Q: The target is the antitoxin Xre/MbcA/ParS-like toxin-binding domain-containing protein from Dactylosporangium.

Target sequence: MTVGVLSTSGIDRCVALLGEELTAYIAGAASVGEFHRWRTDRVRWSQFAVRIQGAVEVADTFARANRLGAAAGWLREVGAAGVAGRSPARLLREATGDTFKRVLDSAERFTRR

Starting minibinder: SEEERVIREAASVLIFFIARRMRRSRDSEKVAEGREVIRRARELLRNGDVEEAFDILLQFYEALNSQ

A model of the two together, with the target as the first chain:
């Protein structure tokens, strides 16, 4: 009983908030084209869906601070989440459980100034 | 299995996302719903029903996003 529709709506939301290229990158794809092919691949849904939901969490954090327009730039900025050499988007792309908390805490700190 | 392990980890991350939202929410009824969904999902995870746990967590989280 998959809820591919819910996963699809989360992807569409992330694309709307952050764009296709950034969404594909965070999901772990090598290109937007590969990402589009993945959307039919059941085997990977749960892992890349969570990365996408993490990106949505970041965008939500920026939106709640009335700064949504800065979210994509912040996600691309190397070092913005406090890890040298890595952007927040790269951290989400490579995420294990604790990494999501680090990125979201950094987004909260950034947006609260 | 490997797929089961991946789904279990994804469910755990969704629990974290929902708990984060509930900590910020002023809607006590929604907070109670979120905590119940988390409790149920954890029970399902313990019983090995990882797909169902992931599904109920994702459905609740997506509903939060539409508010």
């Amino acid at each position: 009983m998959t809820v591919g529709v819910l996963s699809t709506s989360g992807i569409d939301r992330c694309v709307a908030l952050l764009g296709e290229e950034l969404t594909a990158y965070i999901a772990g794809a090598a290109s937007v084209g590969e990402f589009h092919r993945w959307r039919t691949d059941r085997v990977r849904w749960s892992q890349f869906a969570v990365r996408i939901q993490g990106a949505v969490e970041v965008a939500d954090t920026f939106a709640r601070a009335n700064r949504l327009g800065a979210a994509a730039g912040w996600l691309r900025e190397v070092g913005a989440a406090g890890v040298a050499g890595r952007s927040p988007a790269r951290l989400l792309r490579e995420a294990t459980g604790d990494t999501f908390k680090r990125v979201l805490d950094s987004a909260e700190r950034f947006t609260r100034r | 299995s490997e797929e089961e392990r991946v789904i279990r980890e994804a469910a755990s991350v969704l629990i974290f996302f929902i708990a984060r939202r509930m900590r910020r929410s002023r809607d006590s009824e929604k907070v109670a719903e979120g905590r119940e969904v988390i409790r149920r999902a954890r029970e399902l995870l313990r019983n090995g029903d990882v797909e169902e746990a992931f599904d109920i967590l994702l459905q609740f989280y997506e509903a939060l996003n539409s508010q």

A: All structures and binding changes here are computed predictions rather than measurements.

Q: The first design makes Leu14Met, Phe16Tyr, Phe17Tyr and Arg20Ser in the binder's first helix. Phe17 lies against target Phe100 and Leu104, and Arg20 pairs with target Glu57 and Glu108. Does this favour or disfavour binding?

A: It strongly disfavours predicted binding. Tyr17 adds hydrogen bonds to the target backbone, but Ser20 is too short to reach the acids. Losing those salt bridges probably contributes.

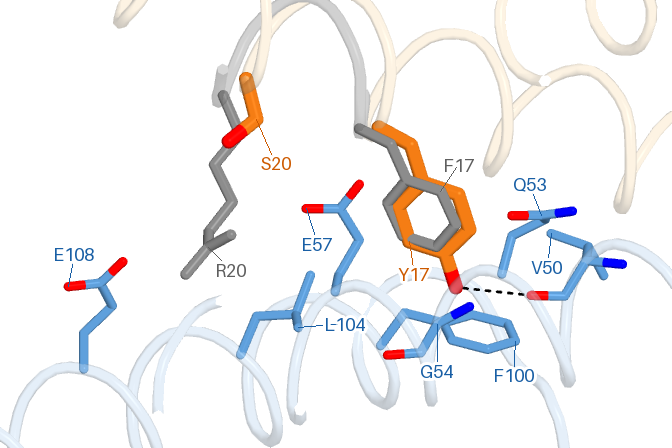
Phe17Tyr and Arg20Ser near target Glu57, Phe100 and Glu108, with old side chains gray, new ones orange and target residues blue. Dashes in these pictures mark polar contacts in a single prediction; the text follows the consensus of the predictions, so the two can differ.

Q: Tell me whether Glu4Asp, Val13Ile and Leu58Arg affect binding. Val13 touches target Val50 and Phe100, while Leu58, in the third helix, only grazes the target.

A: They seem to: predicted binding weakens. Ile13 keeps the same partners and the others contribute little, so the contacts leave this unexplained.

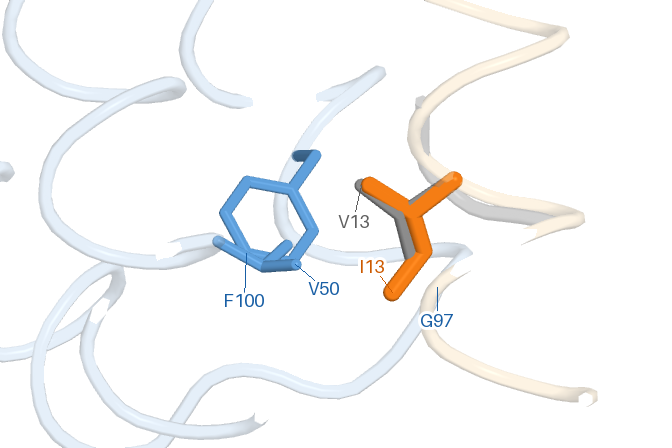
Val13Ile beside target Val50 and Phe100.

Q: Do Phe17Ser, Asp55Gln, Leu58Phe and Glu62Asp tighten or loosen the modelled complex? Besides Phe17's broad contact, Asp55 touches target Val3 and Glu62 hydrogen-bonds to target Gln53.

A: They loosen it greatly, leaving no reliable placement. Serine probably cannot cover the hydrophobic patch under Phe17.

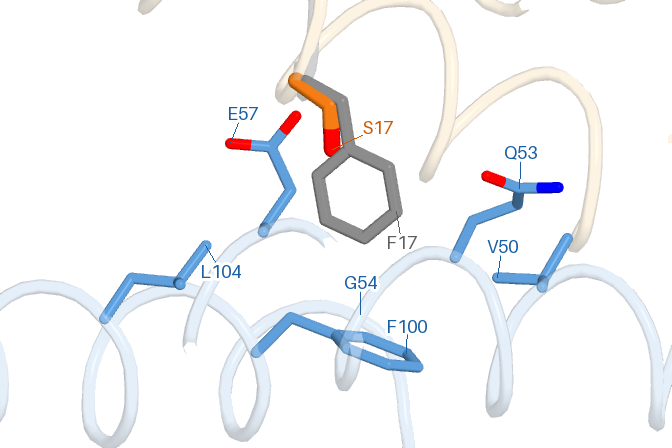
Phe17Ser, overlaid on the earlier pose, near target Phe100 and Leu104.

Q: Do Ala10Phe, Phe17Met and Tyr61Leu push affinity up or down? Ala10 touches target Ser46 and Val50, and Tyr61, like Phe17, meets target Gln53 and Glu57.

A: Sharply up, in the prediction, and this becomes the parent sequence. Phe10 reaches further, to target Gln47 and Ala95, Met17 retains target Phe100, and Leu61 rests on target Gln53. Better hydrophobic fit may outweigh Tyr61's lost hydrogen bonds, though no replacement is isolated.

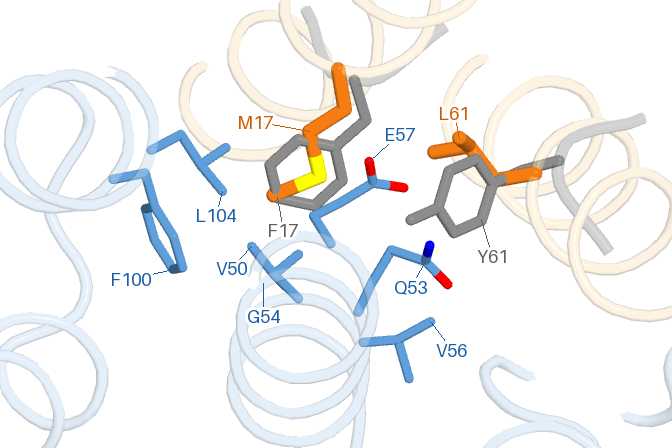
Phe17Met and Tyr61Leu around target Gln53, Glu57 and Phe100.

Q: Predict the consequence of Met17Leu, Phe54Thr, Leu61His and Asn65Trp. Phe54 covers target Ser46 and Val50, and Asn65 hydrogen-bonds to target Arg13 and Gln53.

A: Probably much weaker engagement, with no dependable pose. Threonine gives up hydrophobic surface, and tryptophan may be too bulky for Asn65's polar niche.

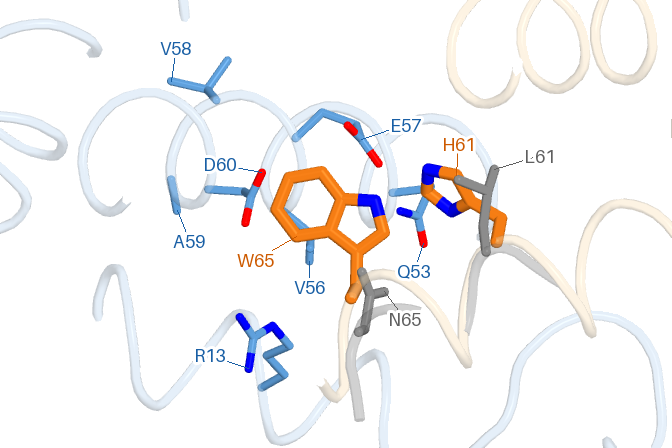
Asn65Trp and Leu61His, overlaid on the earlier pose, near target Arg13 and Gln53.

Q: Comment on Phe10Val, Arg21Gln, Leu61Phe and Glu62Arg. Arg21 pairs with target Glu57 and Asp60, and Glu62 now hydrogen-bonds to target Ser7.

A: They heavily disfavour predicted binding, and the binder's position becomes uncertain. Shrinking Phe10, neutralising Arg21 and reversing Glu62's charge could each matter.

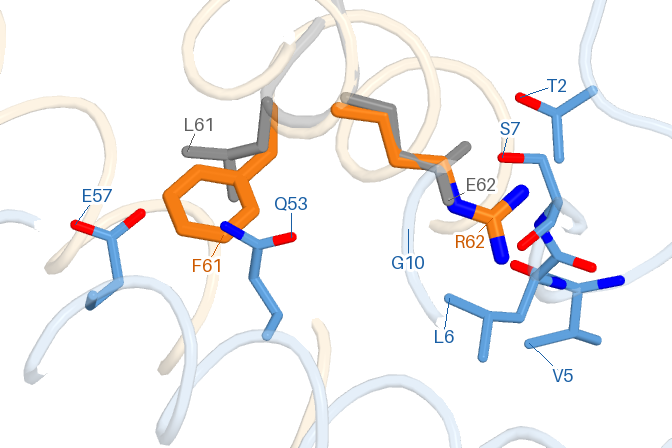
Glu62Arg and Leu61Phe, overlaid on the earlier pose, near target Ser7 and Gln53.

Q: Do Val6Ile, Phe10Gln and Phe16Glu affect binding? Val6 brushes target Gln47, Phe10 spreads around target Val50, and Phe16 touches target Lys101 and Leu104.

A: They seem to: predicted binding weakens greatly. Gln10 retains only target Val50, and Glu16 loses contact. Polar groups appear to be poor substitutes for these rings.

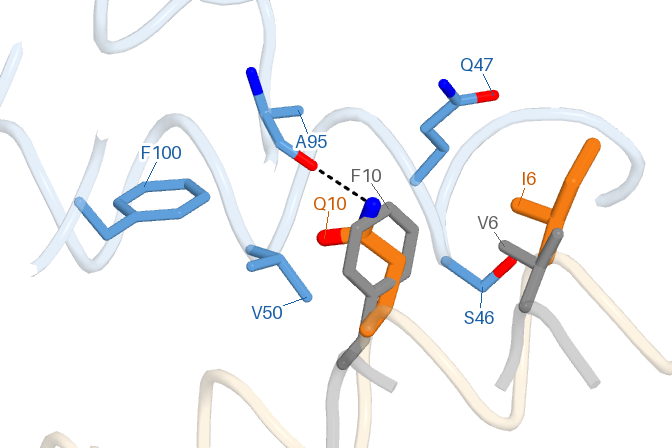
Phe10Gln and Val6Ile near target Gln47, Val50 and Ala95.

Q: Do Arg24His, Leu44Phe, Leu57Ala and Ser66Ala tighten or loosen the modelled complex? Only Arg24 makes steady contact, pairing with target Glu108 while sitting near target Arg64.

A: They tighten it, giving a new parent sequence. His24 hydrogen-bonds to both target residues, and being mostly neutral it probably relieves repulsion from Arg64. The other replacements might act through the binder's fold.

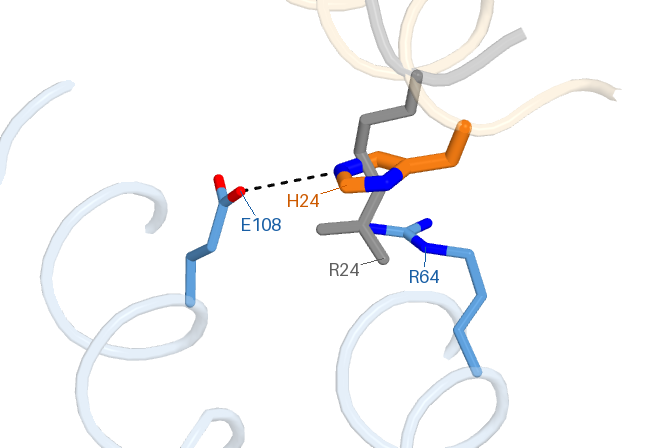
Arg24His beside target Arg64 and Glu108.

Q: What is your opinion of Ile7Tyr, Glu9Gly, Phe10Ser and Asp55Trp? Ile7 is free, while Glu9, Phe10 and Asp55 touch target Gly97, Val50 and Val3, respectively.

A: Predicted affinity goes down. Tyr7 gains target Ser46, and Trp55 target Gly4 and Trp45, but Ser10 hardly makes contact. Glycine may also destabilise the helix.

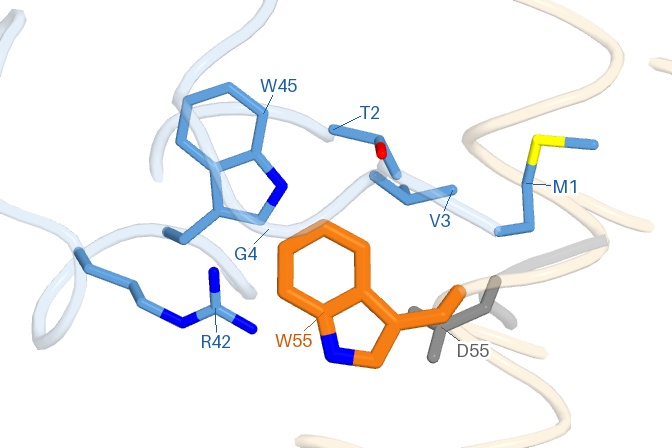
Asp55Trp near target Gly4 and Trp45.

Q: What follows from Phe10Ala, Met17Phe, His24Arg and Leu61Tyr? These restore starting residues where the parent sequence touches target Val50, Phe100, Arg64 and Gln53, respectively.

A: Probably far weaker engagement, as predicted. Tyr61 regains its hydrogen bond to target Glu57, but Ala10 touches only target Val50 and Arg24 again faces target Arg64. This supports the earlier replacements as a group.

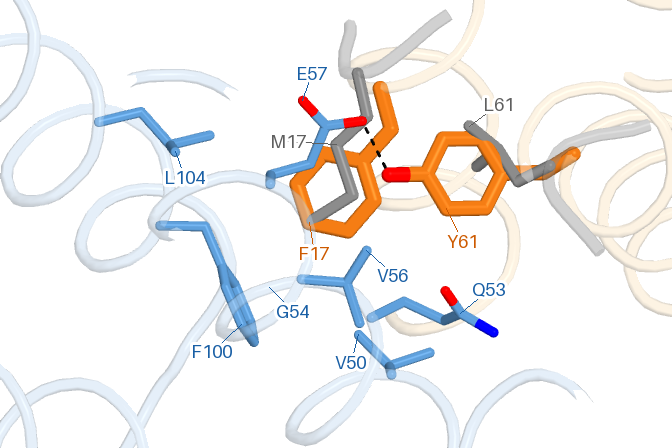
Met17Phe and Leu61Tyr around target Gln53, Glu57 and Phe100.

Q: Do Val6Ile, Glu9Lys, Glu51Asp and Ala63Arg favour or disfavour binding? Glu9 hydrogen-bonds to target Gly97, Glu51 touches target Val3, and the others have no steady partner.

A: They favour predicted binding and are carried forward as the parent sequence. Asp51 forms a salt bridge with target Arg42, while Ile6 and the binder's Glu3 and Ile7 settle against target Val43. These contacts plausibly outweigh the lost bond to Gly97.

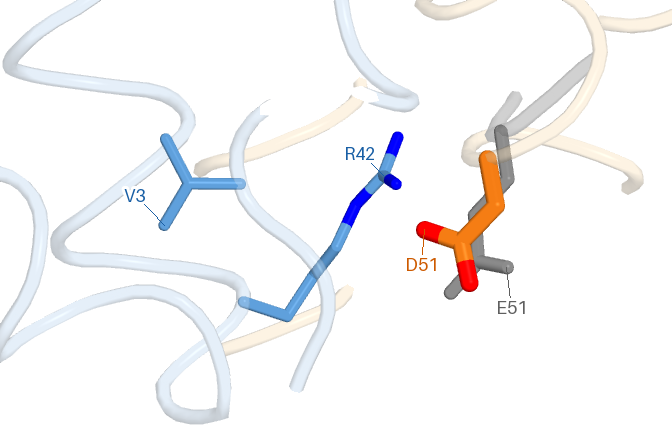
Glu51Asp near target Val3 and Arg42.

Q: Is binding affected by Glu3Arg, Phe10Leu, Asp51Ser and Asn65Lys? Glu3 touches target Val43, Phe10 target Val50, Asp51 target Arg42 and Asn65 target Arg13.

A: It seems so: predicted binding drops steeply. Leu10 keeps its partners, but Ser51 loses the salt bridge, and Arg3 and Lys65 bring positive charge to the target's arginines, which probably repel them.

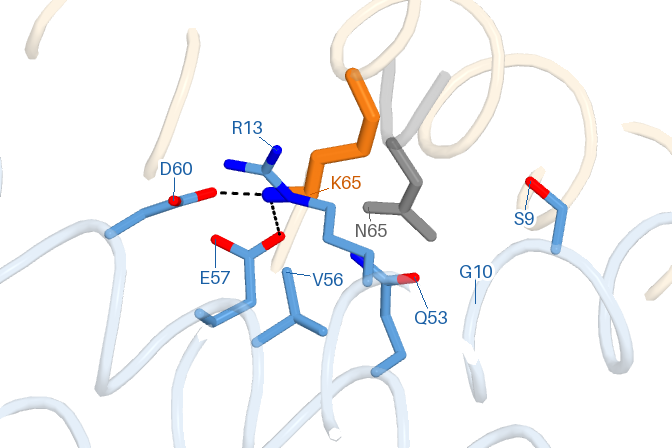
Asn65Lys near target Arg13 and Gln53.

Q: How does the modelled complex respond to Ile7Val, Phe10Trp, Leu14Glu and Glu62Asp? Ile7 touches target Arg42 and Val43, Phe10 and Leu14 share target Val50, and Glu62 hydrogen-bonds to target Ser7, Ser9 and Gly10.

A: It loosens considerably. Asp62 keeps most of those bonds, but Val7 loses contact and Trp10 shifts toward target Phe100. Glu14 puts charge against target Val50, a likely cost.

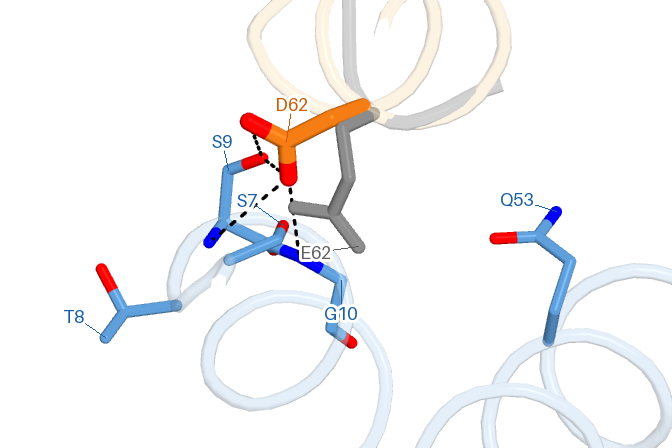
Glu62Asp beside target Ser7, Ser9 and Gly10.

Q: Which way do Ile6Met, Arg20Tyr and Leu58Tyr push affinity? Ile6 touches target Val43, Arg20 pairs with target Glu108, and Leu58 meets target Trp45 and Ala49.

A: Down, by prediction. Tyr20 preserves contact with target Thr61 and Leu104 but cannot form the salt bridge. Tyr58 trades target Trp45 for a hydrogen bond to target Ser7, and Glu62 loses its bonds to target Ser9. Either loss could be responsible.

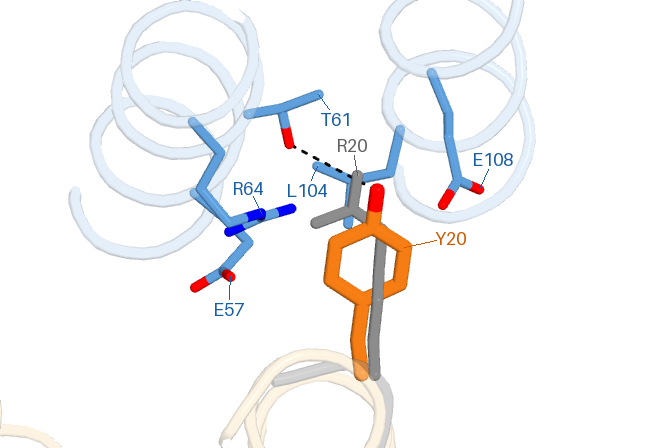
Arg20Tyr near target Thr61, Leu104 and Glu108.

Q: Predict the effect of Lys9Asp, Leu14Phe, Phe16Val and Asp51Leu. Lys9 skims target Gly97, Leu14 touches target Val50 and Gln53, Phe16 target Lys101 and Asp51 target Arg42.

A: Weaker engagement is expected. Phe14 keeps its partners, but the other replacements make no steady contact. Losing the pairing with target Arg42 may explain why the first helix also leaves target Val43.

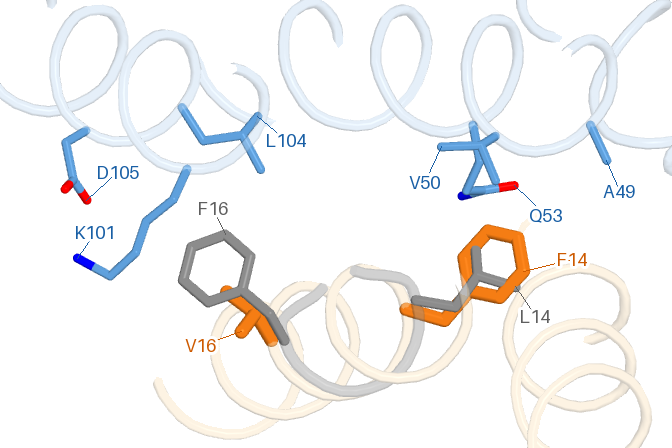
Leu14Phe and Phe16Val near target Val50, Gln53 and Lys101.

Q: Comment on Ile7Val, Leu61Trp, Asn65Gln and Ala66Leu. Ile7 touches target Arg42 and Val43, Leu61 and Asn65 meet target Gln53, and Ala66 grazes target Ser9.

A: They strongly disfavour predicted binding, and the pose shifts. Trp61 hydrogen-bonds to target Gln53, but its bulk may displace the binder, whose other new residues make little contact.

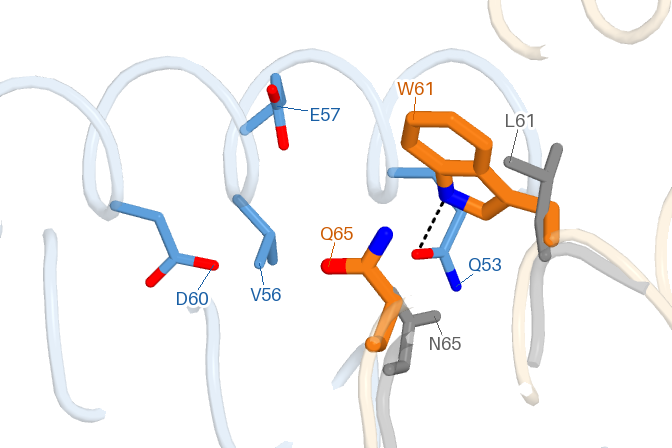
Asn65Gln and Leu61Trp near target Gln53 and Glu57, with the old binder overlaid on the new pose.

Q: Do Ile7Val and Asn65Gln affect binding when combined with Leu14Ile instead? Leu14 lies against target Val50 and Gln53.

A: They don't appear to in the model, so the parent sequence stays. Ile14 keeps both partners, Val7 retains target Arg42, and Gln65 hydrogen-bonds to target Gln53 and Glu57. This points toward Trp61 or Leu66 in the previous design's loss.

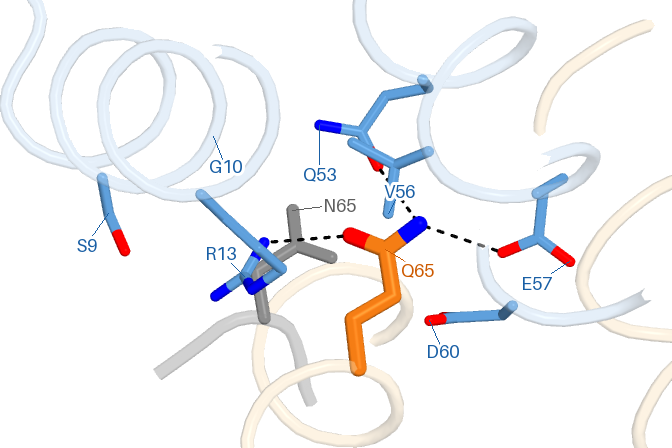
Asn65Gln near target Gln53, Val56 and Glu57.

Q: Do Ile7Phe, Phe10Ser, Val13Met and Leu58His tighten or loosen the modelled complex? Ile7 touches target Val43, Phe10 and Val13 share target Val50, and Leu58 meets target Trp45.

A: They loosen it. Phe7 and Met13 spread further, and Ser10 hydrogen-bonds to target Ser46. That apparently cannot offset losing Phe10's ring and Leu58's contact with target Trp45.

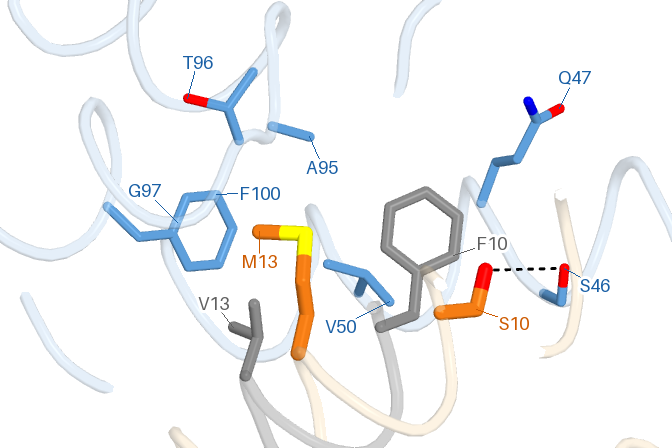
Phe10Ser and Val13Met near target Ser46, Val50 and Phe100.

Q: Which design is best overall?

A: The one completed by Val6Ile, Glu9Lys, Glu51Asp and Ala63Arg, predicted to bind far better than the start. It also carries Ala10Phe, Phe17Met, Tyr61Leu, Arg24His, Leu44Phe, Leu57Ala and Ser66Ala.

Final sequence: SEEERIIRKFASVLIFMIARRMRHSRDSEKVAEGREVIRRAREFLRNGDVDEAFDIALQFLERLNAQ

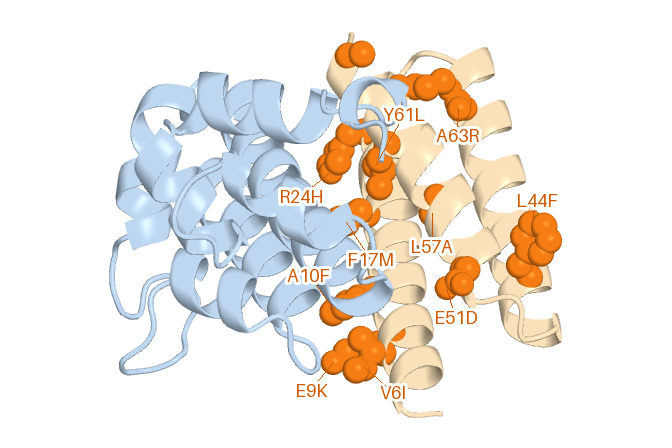
The final complex, with the target pale blue, the binder pale orange and side chains changed from the start as orange spheres.

Q: What does this target want from a binder?

A: The predictions favour a hydrophobic centre with matched charges around it, though replacements always came in groups, so individual roles are inferred. Binder Phe10, Val13, Leu14 and Met17 cover the surface around target Val50 and Phe100, with Phe16 against target Lys101. Phe54 and Leu58 meet target Trp45, Leu61 meets target Gln53, and Ile6 and Ile7 meet target Val43.

At the edges, they favour binder Arg20 and Arg21 for target Glu108, Glu57 and Asp60, His24 beside target Arg64, and Asp51 for target Arg42. Binder Glu62 suits the target's Ser7 to Gly10 stretch, and position 65 suits a neutral amide.

They weigh against small or polar residues at binder position 10, aromatic bulk at 61, charge at 14, and positive side chains facing the target's arginines.